# Fitting a nanobody to a fungal secreted protein

A tyrosine near the end of the target chain stood out in a binding site otherwise rich in glutamates and small polar residues. The target was necrosis-inducing secreted protein 1 from Colletotrichum higginsianum, and the binder was a 115-residue nanobody. All structures and outcomes described here were computed, not measured.

Target sequence: RIYGIAFPETVKAGDEVEAVITTENYIQAVQDIAIAFGIATEASAYPETLGNALGSFYLGPEESNTLENITETVTIPAGLAPGQYVVAAGLYSLYGASSSPTLSHYNVTVTVGNVTSETYVGSQR

Starting nanobody: QLQLVESGGGLVQAGGSMRLSCAASRNIRSFIMGWHRQAPGKQRELVAKIIFNLIDYADSVKGRFTISRDNTKNTVYLQMNSLKVEDTAVYYCAARPSGEYPYYWGQGTQVTVSS

Residues are numbered sequentially along each chain, not by an antibody scheme. At the start, the nanobody's CDR2 loop lay against that tyrosine, target Y120, and nearby target V20. CDR1, CDR3 and parts of the framework met the target stretch from E62 to T73. Each mutant was made from the running best, initially the starting nanobody, and compared with it.

## 1. I51V

The binder's I51, in CDR2, rested against target V20. Shortening it to valine likely favored complex formation, and I51V was carried forward.

V51 kept the contact with target V20, so the contacts alone did not explain the gain. Valine has the same branched, hydrophobic character with one carbon fewer, and may have fitted a tight space more comfortably.

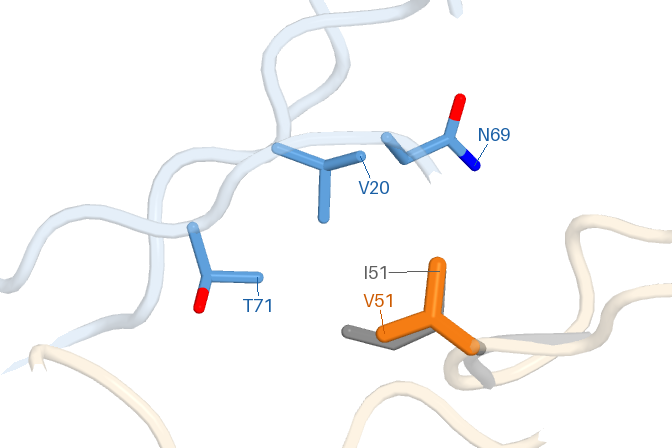
I51V is shown with target V20, N69 and T71, with the old side chain in gray, the new one in orange and target residues in blue. Here and below, any dashes link polar atoms that lie close in one sampled model; the discussion ignores those that don't recur across predictions.

## 2. F52V

Next door in CDR2, valine replaced F52, whose ring lay against target E18, V20 and Y120. The predicted interaction lost a great deal of strength against the running best, and the substitution was dropped.

The mutant could not be placed reliably on the target, leaving no new contacts to interpret. Valine was probably too short to cover the surface that the ring had spanned.

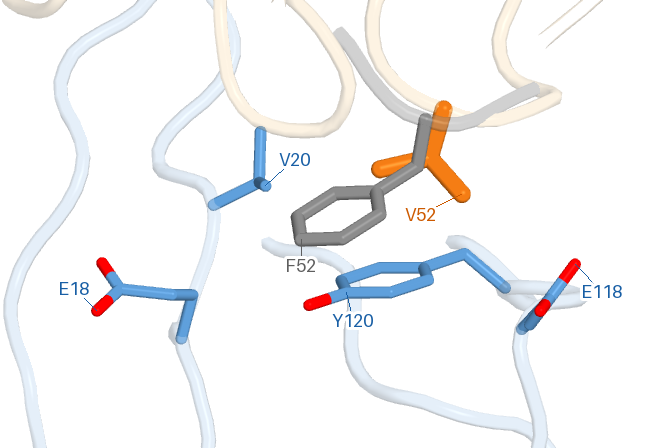
F52V is shown with target E18, V20, E118 and Y120.

## 3. I32S

In CDR1, I32 touched target E68, N69, I70 and T71, and was changed to serine. In silico, affinity improved greatly, and this mutant became the running best.

S32 formed a hydrogen bond to the backbone of target N69. Elsewhere, binder H36 reached target L67, binder V51 met target N69, and binder S98 bonded to the backbone of target T71. A small polar side chain probably let the surfaces settle together while satisfying a backbone group that isoleucine could only cover.

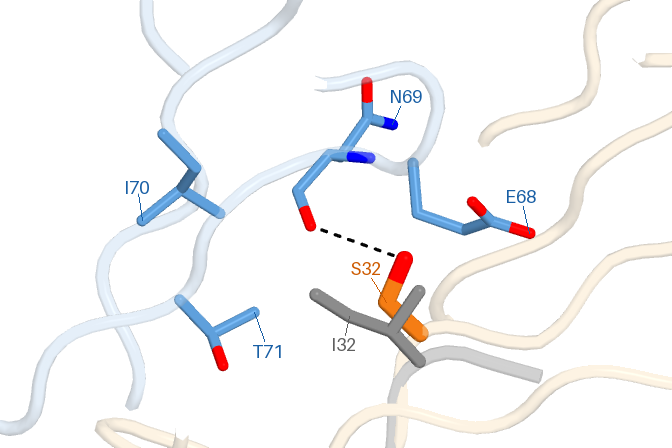
I32S is shown with target E68, N69, I70 and T71.

## 4. Y101R

Arginine replaced the CDR3 residue Y101, which leaned on target E62. Predicted affinity was similar to that of the running best, so tyrosine stayed.

R101 made a salt bridge with target E63 and a hydrogen bond to the backbone of target Y58. However, binder H36 left target L67 and E68, and binder S98 lost its bond to the backbone of target T71. The gains and losses may have cancelled.

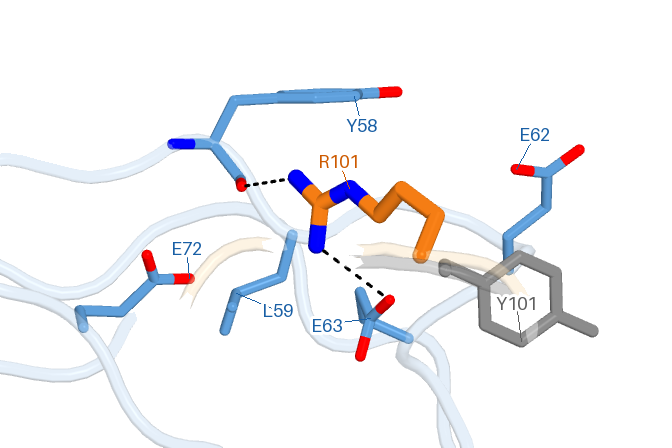
Y101R is shown with target Y58, L59, E62, E63 and E72.

## 5. R29N

R29 in CDR1 formed a salt bridge with target E118 and was exchanged for neutral asparagine. With R29N, modelled binding came out about equal to the running best, which was retained.

N29 had no lasting contact with the target, and contacts elsewhere shifted in both directions. The salt bridge was apparently worth little, as is common where water can compete for both charges.

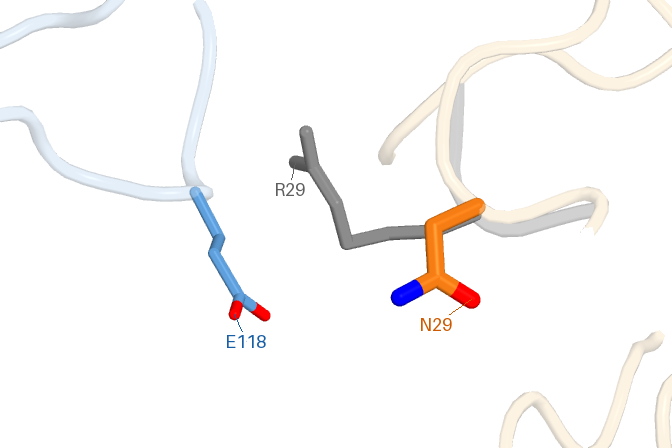
R29N is shown with target E118.

## 6. R29H

The same arginine, still paired with target E118, was next changed to histidine. Versus the running best, R29H was predicted to be an equally good binder, and it was not adopted.

H29 lay against target E118 without a salt bridge. Since arginine, asparagine and histidine fared alike, this position probably contributed little.

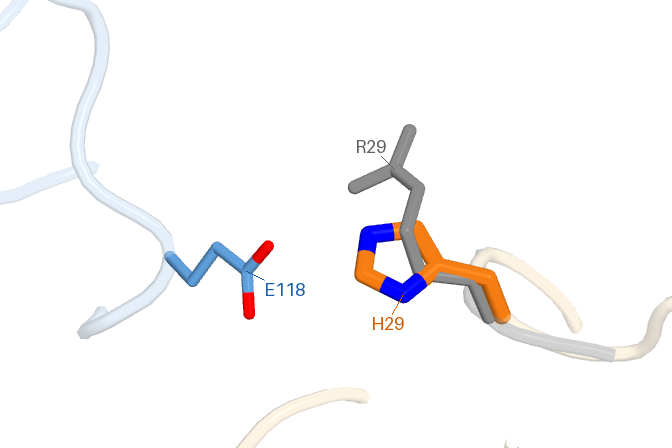
R29H is shown with target E118.

## 7. Y103T

Y103 in CDR3 pressed against target E68 and hydrogen-bonded to it, as well as to the backbone of target L67 and E68. Replacing it with threonine likely favored complex formation, and Y103T joined I51V and I32S in the running best.

T103 still touched target E68 but made none of those hydrogen bonds. Binder S32 now nestled against target E68 and N69, while binder R96 traded its salt bridge with target E63 for simple contact. Removing the ring may have let CDR1 sit closer, outweighing the lost bonds.

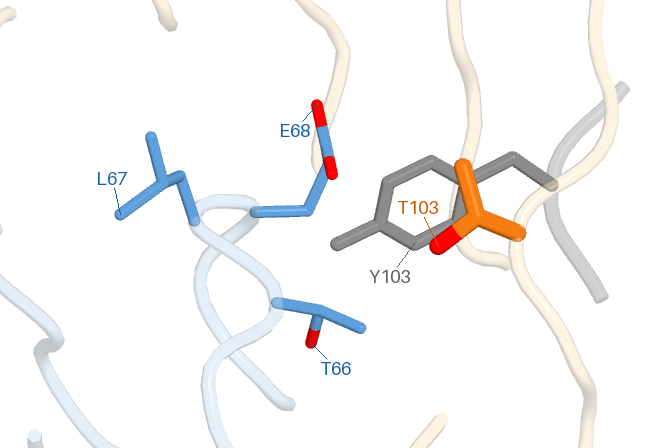
Y103T is shown with target T66, L67 and E68.

## 8. S30T

S30 in CDR1 touched target E18, and its backbone hydrogen-bonded to target T71. With threonine there, the modelled interaction lost strength against the running best, so serine was kept.

T30 still met target E18, but the backbone bond disappeared, as did the contact between binder S32 and target E68. Threonine branches right beside the backbone, and that extra bulk may have disturbed the loop's shape.

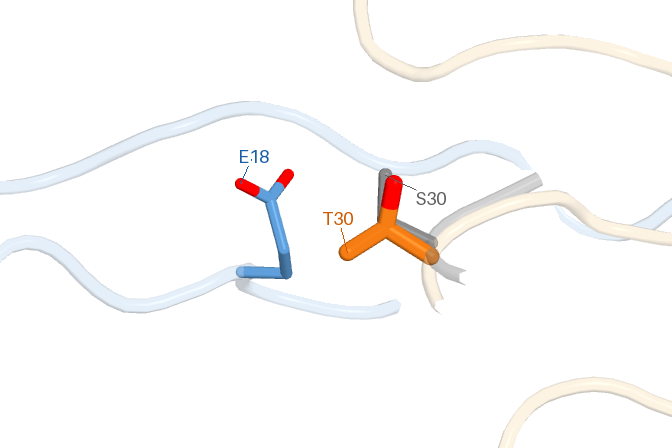
S30T is shown with target E18.

## 9. S30K

Lysine was then tried in place of S30, beside target E18 and T71. Computed affinity was on par with the running best, which stayed unchanged.

K30 also lacked the backbone bond to target T71, but it formed a salt bridge with target E18. That pairing, or the lack of a branch near the backbone, may explain why lysine was tolerated better than threonine.

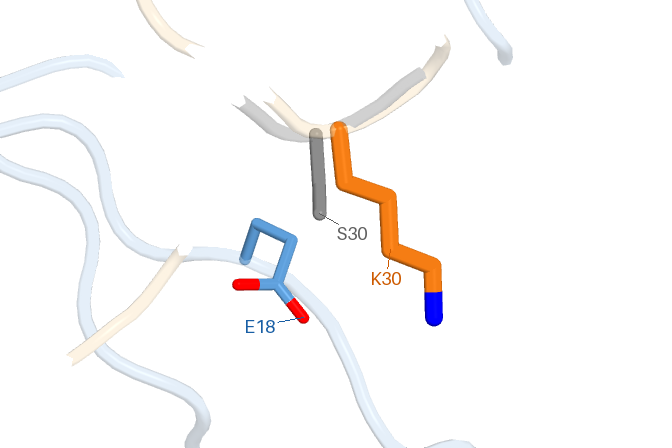
S30K is shown with target E18.

## 10. V51W

Tryptophan replaced V51, which sat against target V20 and N69 from its place in CDR2. Expected affinity was far lower than for the running best, and valine remained.

No trustworthy bound arrangement emerged. The large indole ring probably could not fit, an inference consistent with valine having outperformed isoleucine here.

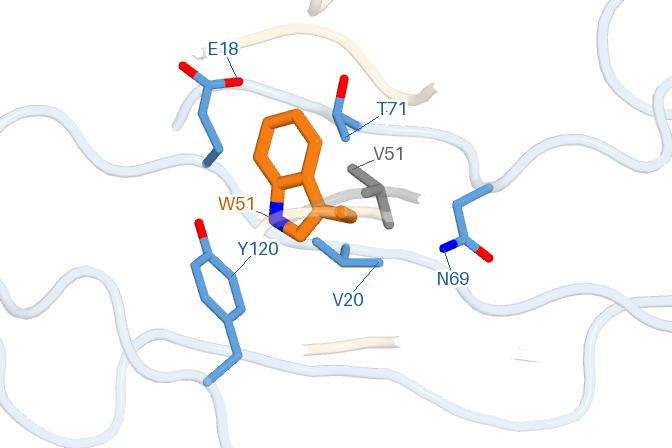
V51W is shown with target E18, V20, N69, T71 and Y120.

## 11. P102D

P102 in CDR3 only grazed target E63 and was changed to aspartate. With P102D, predicted binding came out weaker than for the running best, and the mutant was set aside.

D102 found no stable partner, and among several shifts nearby, the backbone of binder P97 lost its hydrogen bond to target T71. Proline may have been holding CDR3 in shape, and an added negative charge probably suited this acidic surface poorly. This substitution could not separate the two effects.

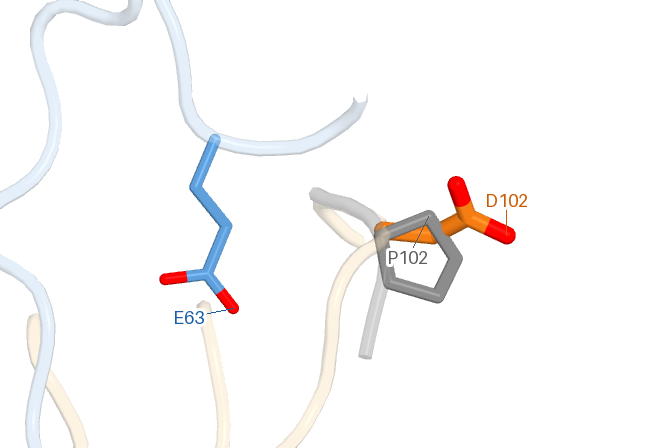
P102D is shown with target E63.

## 12. S32H

Histidine replaced S32, the CDR1 residue lying against target E68 and N69 and bonded to the latter's backbone. Versus the running best, S32H was predicted to be much the weaker binder, and it was discarded.

H32 kept those contacts and even added a hydrogen bond to target N69, so its own contacts did not explain the drop. However, binder S30 left target E18, and binder P97 lost its bond to target T71. Histidine, like the original isoleucine, may have been bulky enough to prop the surfaces apart.

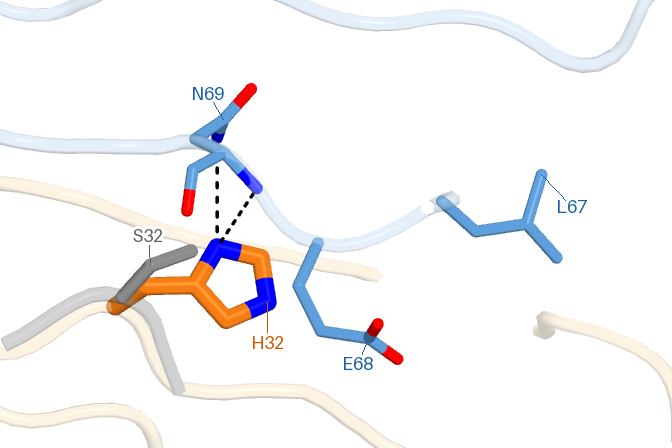
S32H is shown with target L67, E68 and N69.

## 13. K49H

K49 in CDR2 hydrogen-bonded to the backbone of target T23 and L67 and to the side chains of target T23 and N69. Changing it to histidine was predicted to disfavor complex formation strongly, so lysine stayed.

H49 kept the bond to target L67 and touched target E68, but lost target T23 and N69. Binder S32 also sat less snugly. Lysine's long chain ends in an ammonium group that donates hydrogen bonds in several directions, which a short, rigid ring probably could not reproduce.

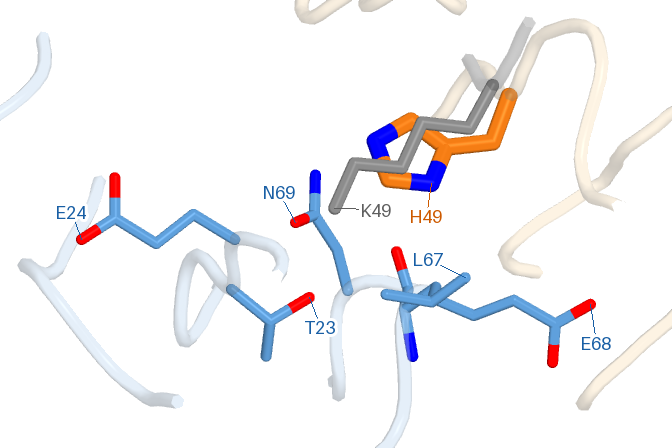
K49H is shown with target T23, E24, L67, E68 and N69.

## 14. F52Y

This substitution added a hydroxyl to F52, the CDR2 ring resting on target E18, V20 and Y120. The computed interaction lost strength against the running best, and phenylalanine was retained.

Y52 touched the same residues, but its hydroxyl gained no hydrogen bond with the target. Taking a polar group partly out of water without a new partner may have been the cost. The loss was smaller than with valine, suggesting that the ring itself mattered most.

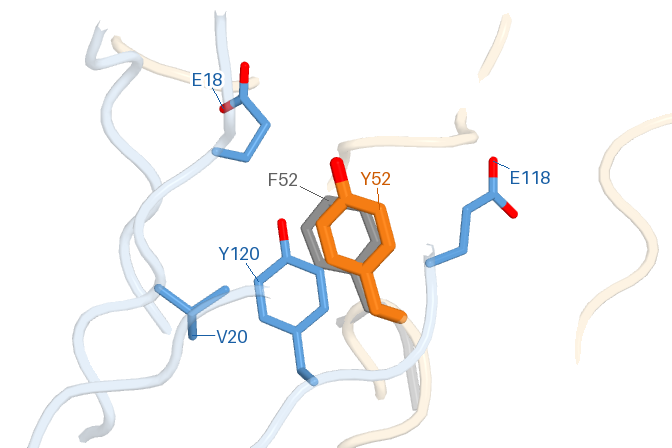
F52Y is shown with target E18, V20, E118 and Y120.

## 15. T103S

T103 in CDR3, which lay against target E68, was trimmed to serine. In silico, affinity declined relative to the running best, so threonine remained.

S103 hydrogen-bonded to target E68 instead of resting against it, and binder S32 lost its contact with that glutamate. Both serine and tyrosine made hydrogen bonds here yet trailed threonine, so a close fit probably counted for more than polar bonding.

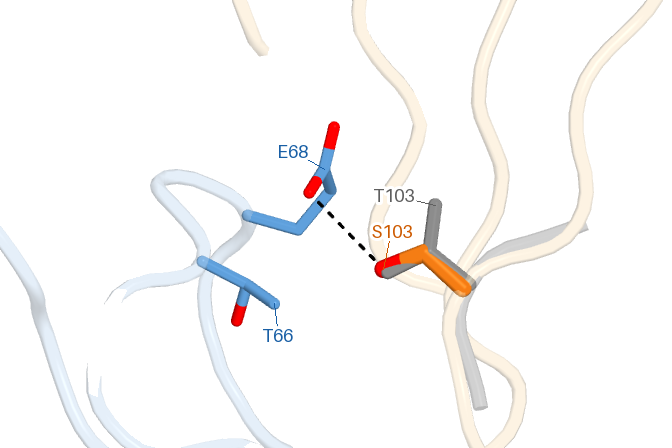
T103S is shown with target T66 and E68.

## 16. Y101R

Arginine was tried again at CDR3 position 101, now with T103 in place and with Y101 making no persistent target contact. Predicted affinity was similar to that of the running best, and the substitution was not kept.

R101 bonded to the backbone of target Y58, touched target E63 and formed a salt bridge with target E72. Meanwhile, binder R96 lost contacts with target E63 and T66. Once again, the arginine seemed to redistribute interactions without a net benefit.

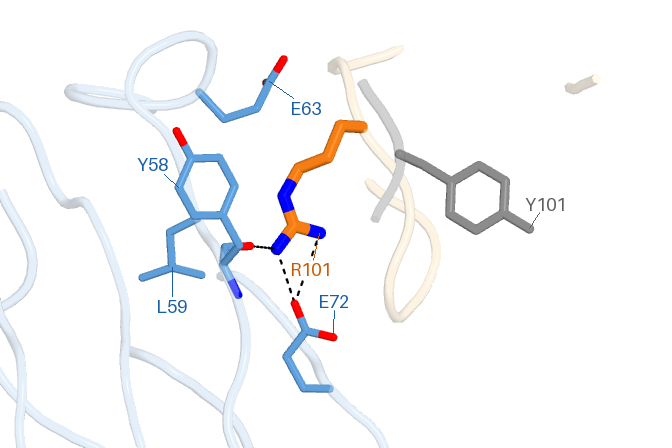
Y101R is shown with target Y58, L59, E63 and E72.

## What this target wants from a binder

The best design overall carried I32S, I51V and Y103T. It was predicted to bind far better than the starting nanobody, and its interface was modelled with confidence.

Final nanobody: QLQLVESGGGLVQAGGSMRLSCAASRNIRSFSMGWHRQAPGKQRELVAKIVFNLIDYADSVKGRFTISRDNTKNTVYLQMNSLKVEDTAVYYCAARPSGEYPTYWGQGTQVTVSS

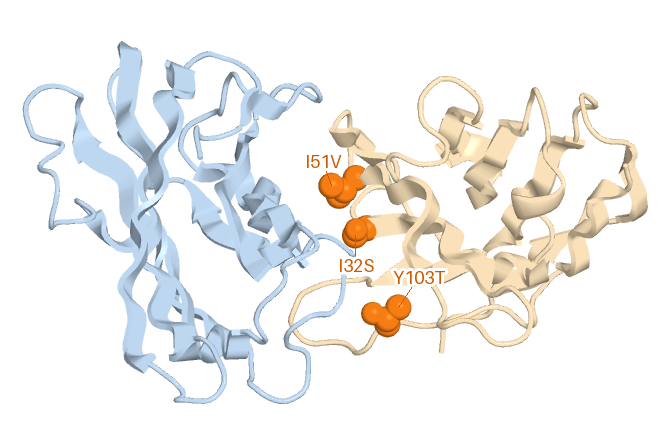
The final complex is shown with the target in pale blue, the binder in pale orange and the side chains changed by I32S, I51V and Y103T as orange spheres.

The predictions favored an interface anchored by CDR2. Binder position 49 called for lysine to bond with target T23, L67 and N69. Position 51 suited a compact valine against target V20, and position 52 a plain phenylalanine ring across target E18, V20 and Y120. Binder N53 and L54 also met target Y120, though neither was varied.

Around target E68 and N69, the predictions favored modest side chains: serine at binder position 32 to reach the target backbone, and threonine at 103 to rest against the glutamate. They also favored keeping proline at 102, and serine or lysine over threonine at 30.

They disfavored bulk at binder positions 32 and 51, shrinking or hydroxylating the ring at 52, histidine at 49 and aspartate at 102. Although the site was acidic, new salt bridges from positions 30 and 101 brought no clear predicted gain, and losing the one from position 29 had no clear cost. In these models, matching the target's shape was more productive than adding opposite charge.